The starting design is a 93-residue minibinder that lays its second and third helices against the target, CdiI from Pseudomonas.

Target sequence: MKIRRSIEKRMKDLEGSGRGCFYEREEEGQILFSTHLEEGRLDIYINGFAFGVEGRMRKLLFSEVVRIVSHLSIEMFSSAGDQGDLDFYVPLDVECESLNVTLSVPFLAYSNIMNILLGLREDWIKRDYSDG

Starting design: DEPDEEVVDEVARLFEKAFNSVFEEAEDSDDEEESLEDNQKFLVLINDALNDPGQSVLEKYSKSGNPELLKLVERLVLEAFISGYEAFQELVQ

Co-folded model of the target and the binder:
């Protein structure tokens, strides 16, 4: 299955700015894109994602995800404004039926990562429904 | 003539263009409901639209070998994000 071009562009853009690695792997179980979180890393697959530190990664499938929730706000700039830089992290919540997960994503990668996860989830779920 | 003035104008122009683009897309959709989730969707759109020009100028000036100019660009990009969020807050009030 081919990745939607808009999603691929976001991965390439992040890679070009030094904010991740695009592996162009569309098979299940293969890392498609990898990036850093505040602690550990985020590995994105065609059907889900894994996050955490080496040796303690947790994987979630997009089929388990109810919604992905942004926490962008103007208040987050209060501490960044004091320091005058953009090197801070913003929580991205992934709500599942039985648990919620928070990914601490670099601000400058935030909208790209959120849209990558949303887009891959949408495409993966749409595939399942079209088969049924 | 001054390099700082040219950089300020460049960043302002790029961000104004990006912000106006988001504004035009919002007019095409019926945003009749005002909710926290709708506000977050709009903030994500603003952030997404401003991030491309922000990354572009940050990368350009990180290669310039001029750390004072890069620091100016970082401040300008930060202020552009803040201004975009403030303009949105005014719209929903």
């Amino acid at each position: 299955m081919k990745i939607r071009r808009s999603i691929e562009k976001r991965m390439k853009d992040l890679e070009g700015s030094g904010r991740g690695c695009f592996y162009e792997r569309e098979e299940e179980g293969q890392i498609l894109f990898s990036t850093h979180l505040e602690e550990g890393r985020l590995d994105i697959y065609i059907n889900g994602f894994a996050f955490g530190v080496e040796g303690r990664m947790r994987k979630l499938l997009f089929s388990e995800v109810v919604r992905i929730v942004s926490h962008l706000s103007i208040e987050m700039f209060s501490s960044a404004g004091d320091q005058g830089d953009l090197d801070f992290y913003v929580p991205l919540d992934v709500e599942c039926e039985s648990l919620n997960v928070t990914l601490s994503v670099p601000f400058l990668a935030y909208s790209n990562i959120m849209n990558i996860l949303l887009g891959l989830r949408e495409d993966w779920i749409k595939r399942d429904y079209s088969d049924g | 003539d001054e390099p700082d003035e040219e950089v300020v104008d460049e960043v302002a122009r790029l961000f104004e263009k990006a912000f106006n683009s988001v504004f035009e897309e919002a007019e095409d959709s019926d945003d009749e409901e005002e909710s926290l989730e709708d506000n977050q969707k709009f903030l994500v759109l603003i952030n997404d639209a401003l991030n491309d020009p922000g990354q572009s100028v940050l990368e350009k000036y990180s290669k310039s070998g001029n750390p004072e100019l890069l620091k100016l660009v970082e401040r300008l990009v930060l202020e552009a994000f803040i201004s975009g969020y403030e303009a949105f807050q005014e719209l929903v009030q």

Binder helix 2 makes largely polar contacts, including a salt bridge from D48 to target R10. Helix 3 covers a hydrophobic patch formed by target I74, M76, F77, L86 and F107. All structures and binding effects described here are computed, with none measured.

The first mutant changes F to W at position 81, where the binder's ring rests against target F77 and F107. The modelled interaction gets much weaker. No reliable pose emerges, perhaps because the indole is too bulky for this space. The starting design remains the reference, the best so far, on which the next mutant is built.

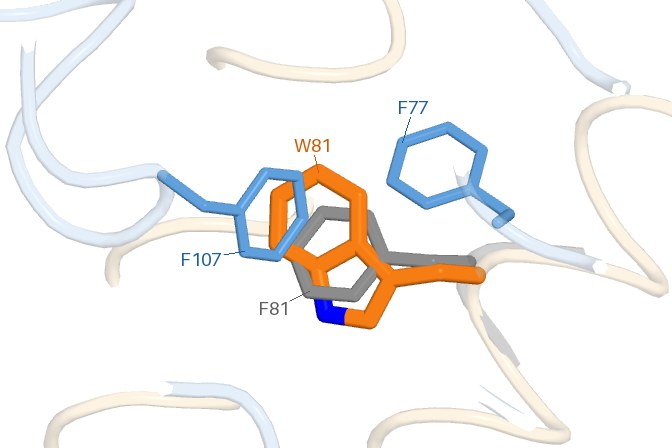
F to W at position 81 beside target F77 and F107, with the old side chain gray, the new one orange and target residues blue. Dashes in these pictures mark polar contacts in a single prediction; the description keeps to bonds found in a majority of the models.

Next comes Q to I at position 89, whose glutamine touches target I74. This mutant outperforms in silico and becomes the reference. I89 meets the same residue, and a nonpolar side chain probably suits that partner better than an amide does.

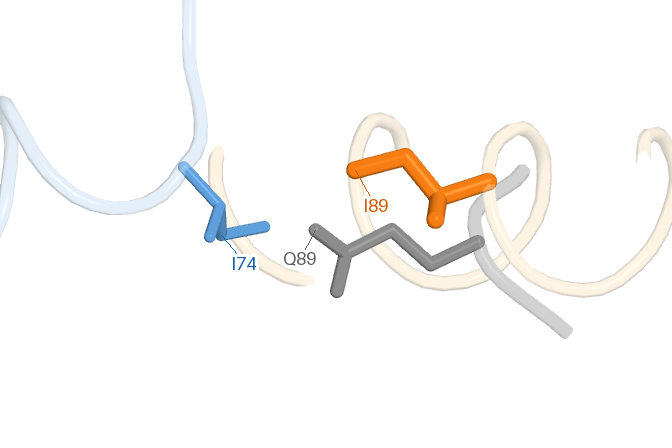
Q to I at position 89, with target I74.

Q to E at position 55 alters a residue that hydrogen-bonds to the backbone of target L108. The replacement is predicted to diminish binding sharply. E55 holds no lasting contact; glutamate cannot donate that bond, and its charge may be unwelcome on this part of the target.

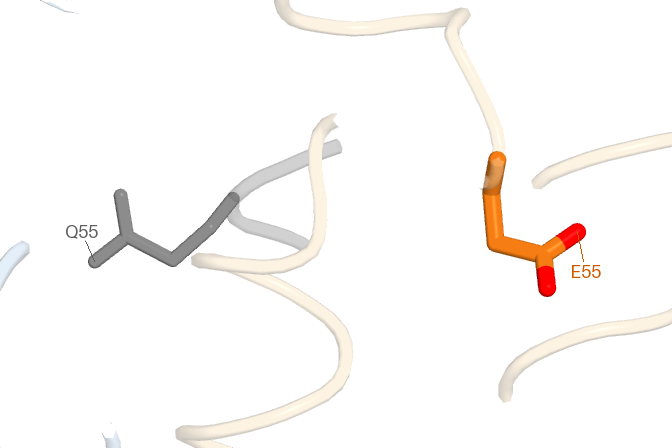
Q to E at position 55, with the old binder laid onto the new pose.

Another mutant combines L to K at position 43, N to R at 47, F to V at 81 and E to A at 86. Binder L43 and N47 touch target L72, N47 and F81 touch target F107, F81 also meets target F77, and E86 grazes target I74. The set is expected to hurt badly. No credible complex forms, possibly because charges arrive beside hydrophobic residues while a ring is lost.

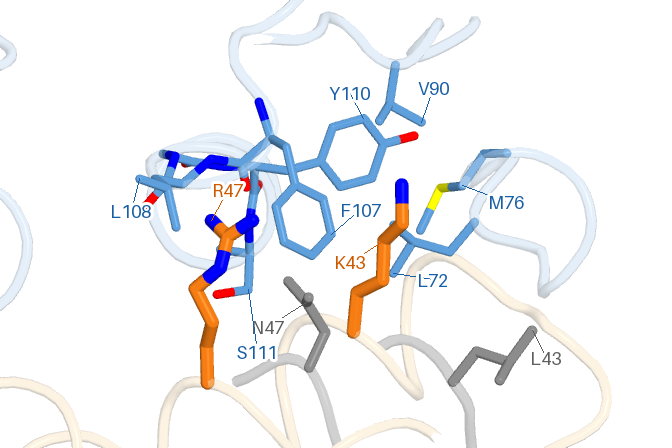
N to R at position 47 and L to K at 43, overlaid on the earlier pose near target L72, M76 and F107.

Y to I at position 85 replaces a ring spanning target S73, I74, M76 and F77. In silico, the mutant underperforms by a wide margin. Its placement is uncertain, suggesting that a short, branched side chain cannot cover this surface.

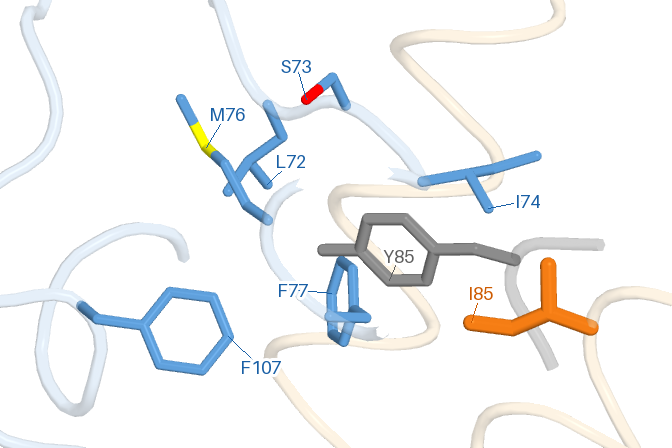
Y to I at position 85, with target S73, I74, M76 and F77.

L to T at position 78 changes a side chain nestled among target F77, A80, G84 and L86. Predicted binding falls steeply. The binder finds no dependable pose, and threonine is probably too small and polar for this hollow.

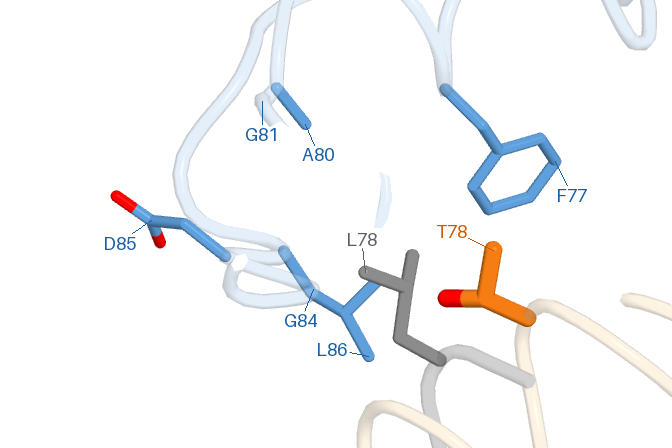
L to T at position 78, with target F77, A80, G84 and L86.

E to D at position 86 shortens a residue that only brushes target I74. The modelled interaction becomes far weaker. D86 still brushes I74, but binder I89 loses that partner, and binder N47 trades target F107 for a hydrogen bond to target S111. Aspartate's poor fit in helices may shift the interface.

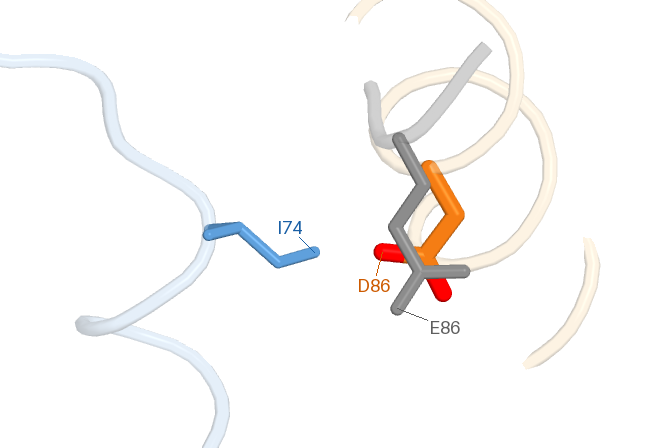
E to D at position 86, with target I74.

N to S at position 47, L to V at 78 and I to V at 82 come together. Binder N47 contacts target L72 and F107, while the other two flank target F77. The combination is expected to hurt greatly. No convincing pose results; the smaller side chains may leave gaps, though their effects cannot be separated.

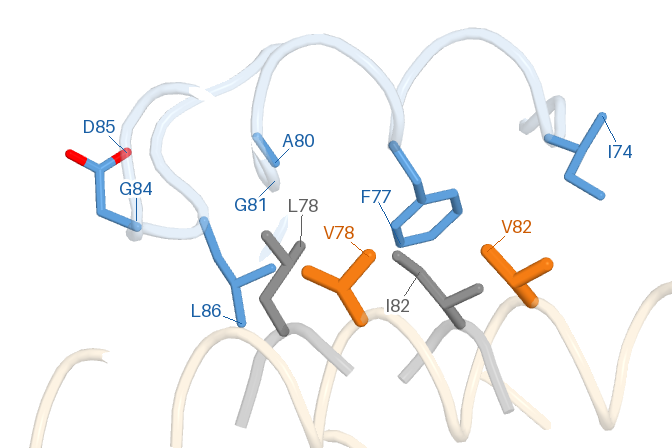
L to V at position 78 and I to V at 82, around target F77, A80 and L86.

Y to R at position 85 exchanges the ring lying over target M76 and F77 for a long, charged chain. This mutant underperforms heavily in silico. It cannot be placed reliably, plausibly because burying a charge on this patch is costly.

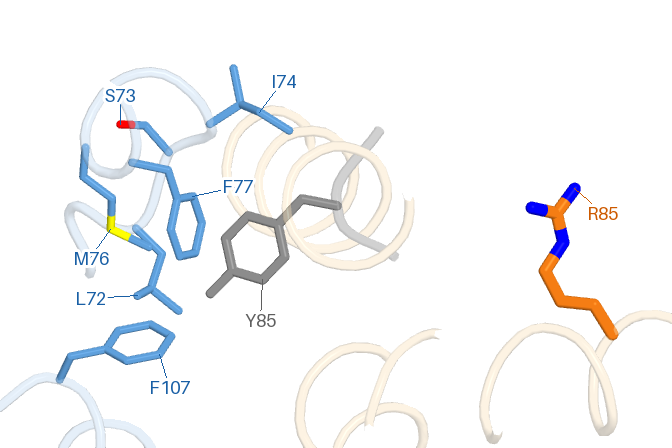
Y to R at position 85, overlaid on the earlier pose near target L72, M76 and F77.

The next mutant carries L to I at position 43, D to W at 48 and Q to M at 55. The old residues respectively touch target L72, bond with target R10 and S111, and bond with the target L108 backbone. Binding is predicted to diminish severely. There is no settled pose, and losing the salt bridge is one of several possible causes.

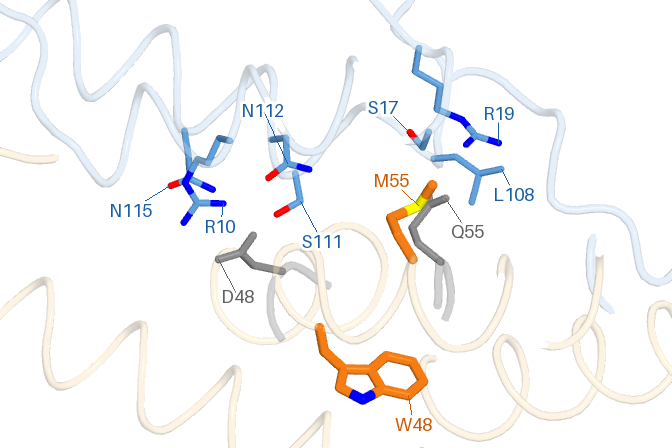
Q to M at position 55 and D to W at 48, with target R10, L108 and S111.

V to H at position 44 affects a contact with target L72 and M114. The modelled interaction gets much weaker. No trustworthy arrangement appears, perhaps because a polar ring fits poorly between these greasy side chains.

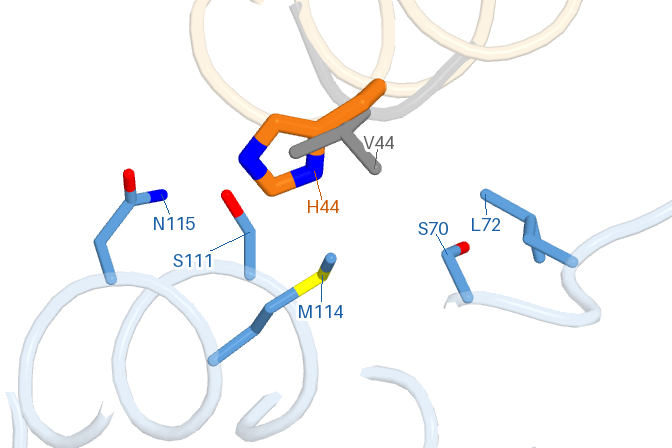
V to H at position 44, with target L72 and M114.

L to F at position 78, F to Y at 81 and I to R at 82 alter residues that all touch target F77. Together they are predicted to boost binding, and the mutant becomes the reference. Each keeps its partners, while F78 adds target D85 and Y81 adds target L86 and L108. Binder N51 moves its hydrogen bond from target L108 to S111. Broader aromatic coverage may explain the gain, but no replacement is tested alone.

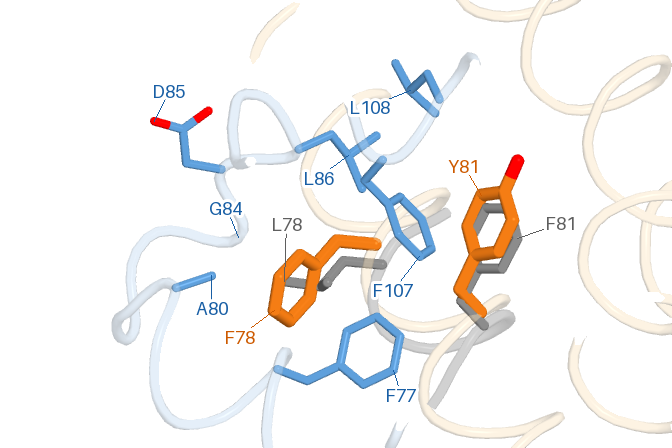
L to F at position 78 and F to Y at 81, with target F77, D85, L86, F107 and L108.

Next are D to S at position 1, V to L at 44, E to R at 74 and Y to F at 85. Binder D1 has no stable contact, V44 meets target L72 and S111, E74 skims target G84, and Y85 lies along target L72, S73, I74, M76 and F77. This mutant outperforms in silico and takes over as the reference. S1 stays free, L44 adds target M114, and R74 forms a salt bridge with target D87. F85 gives up target S73 and I74 for F107. Charge pairing and fuller hydrophobic packing could both contribute.

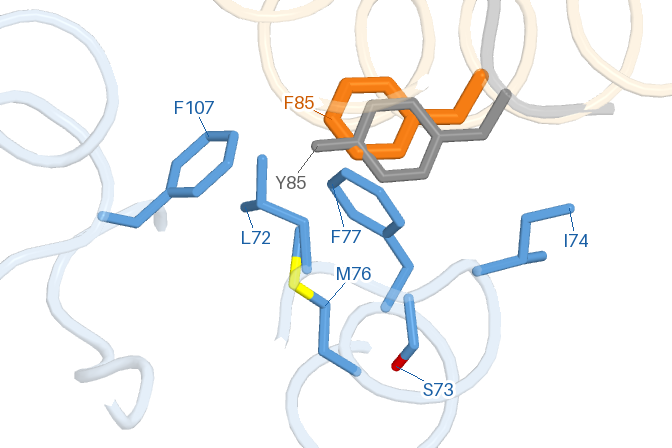
Y to F at position 85, with target L72, M76, F77 and F107.

Q to R at position 40 replaces an amide that touches target H71 and hydrogen-bonds to target S70 and the L72 backbone. Predicted binding is essentially unchanged, so the reference stays. R40 only grazes target V69, S70 and H71, which suggests those bonds add little.

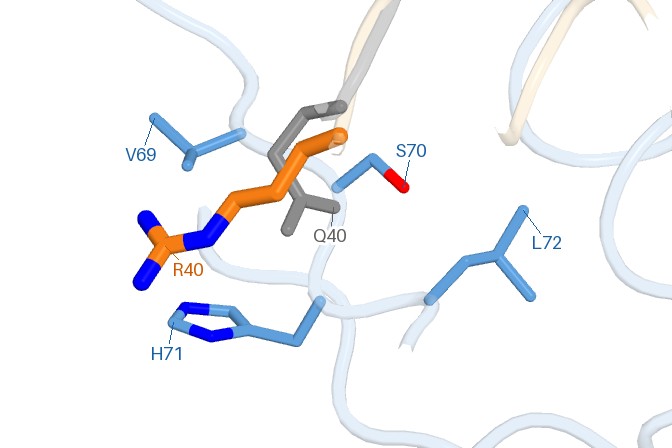
Q to R at position 40, with target V69, S70, H71 and L72.

Another mutant joins Q to N at position 55, R to E at 74, R to E at 82 and E to Y at 86. The old residues meet target S17, D87, F77 and I74, respectively. These replacements are expected to hurt substantially. No clear pose survives, and repulsion between binder E74 and target D87 may be part of the reason.

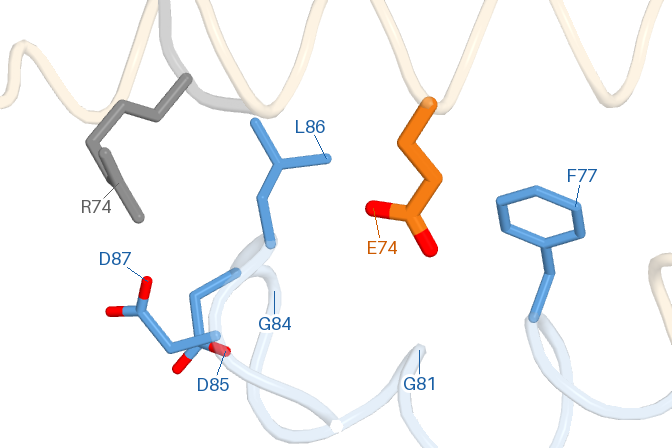
R to E at position 74, overlaid on the earlier pose near target D85, L86 and D87.

R to W at position 82 changes a side chain leaning on target F77. The mutant underperforms greatly in silico. W82 retains that contact, but binder F78 loses target D85 and F88, binder L58 loses target L86, and binder D52 nears the like-charged target D13. The rigid indole may push the binder out of position.

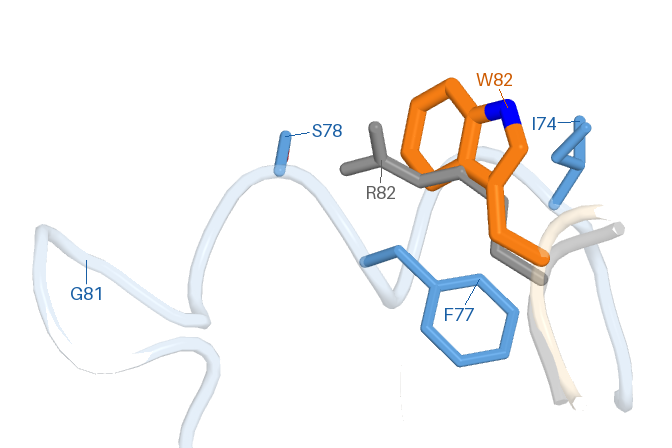
R to W at position 82, with target I74, F77, S78 and G81.

L to I at position 44, V to L at 77, E to M at 86 and I to T at 89 follow. Binder L44 touches target L72, S111 and M114, V77 touches target L86, and the other two touch target I74. The modelled interaction weakens markedly. I44 swaps target S111 for S70, M86 keeps its partner, and L77 and T89 scarcely reach theirs. Looser packing may outweigh new hydrogen bonds from binder N47 and N51.

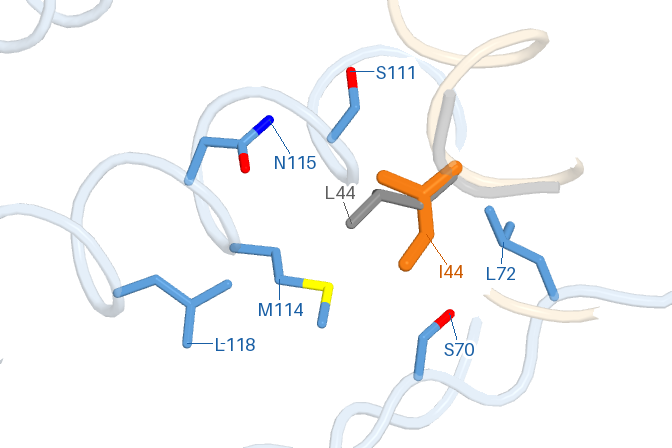
L to I at position 44, with target S70, L72, S111 and M114.

Q to R at position 40 returns alongside N to H at 47 and N to T at 51. Binder Q40 bonds to target S70 and L72, N47 touches target L72, F107 and S111, and N51 bonds to target S111. In silico, the mutant roughly matches the reference and is not kept. H47 adds target Y110 and hydrogen bonds to target S111 and the F107 backbone, while T51 preserves its bond. These gains may be offset as R40 loosens and binder I89 leaves target I74.

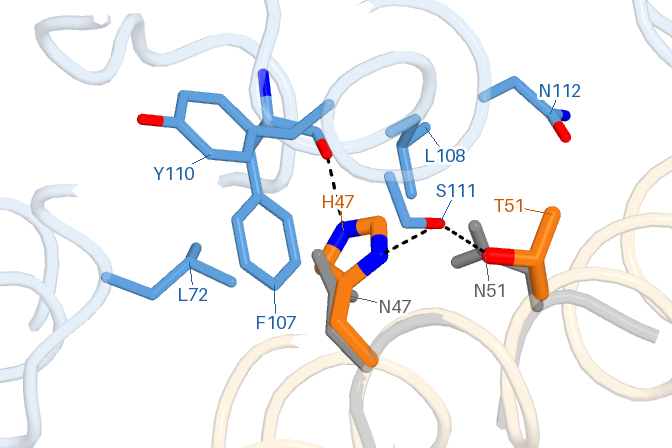
N to H at position 47 and N to T at 51, with target F107, Y110 and S111.

The best design overall carries S1, L44, R74, F78, Y81, R82, F85 and I89. It far outperforms the starting design in silico, and its interface is predicted with confidence.

Final design: SEPDEEVVDEVARLFEKAFNSVFEEAEDSDDEEESLEDNQKFLLLINDALNDPGQSVLEKYSKSGNPELLKLVRRLVFEAYRSGFEAFIELVQ

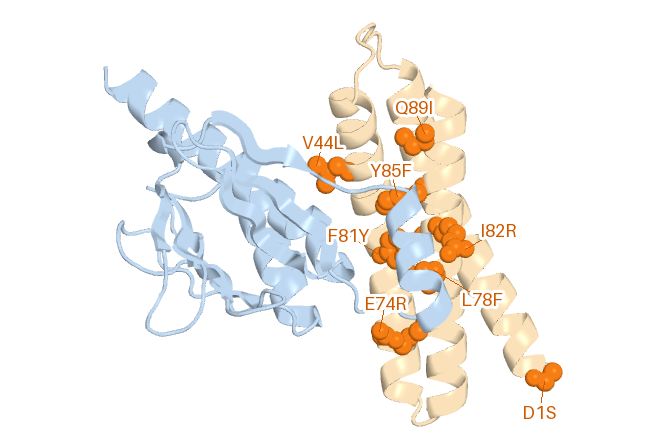
The final complex, with the target pale blue, the binder pale orange and side chains that differ from the start as orange spheres.

The predictions favor a binder whose third helix covers the patch around target F77 and F107 with aromatic rings: F78, Y81 and F85. They also favor isoleucine at 89 against target I74. Leucine at 44, arginine at 82 and arginine at 74 opposite target D87 belong to the best arrangement, although their support, like that for the particular rings chosen, comes from combined replacements. On helix 2, the favored designs retain D48 opposite target R10 and a neutral glutamine at 55, while positions 40, 47 and 51 tolerate some polar alternatives.

The predictions argue against tryptophan at 81 or 82, a small polar residue at 78, losing the ring at 85, histidine at 44, glutamate at 55 and aspartate at 86.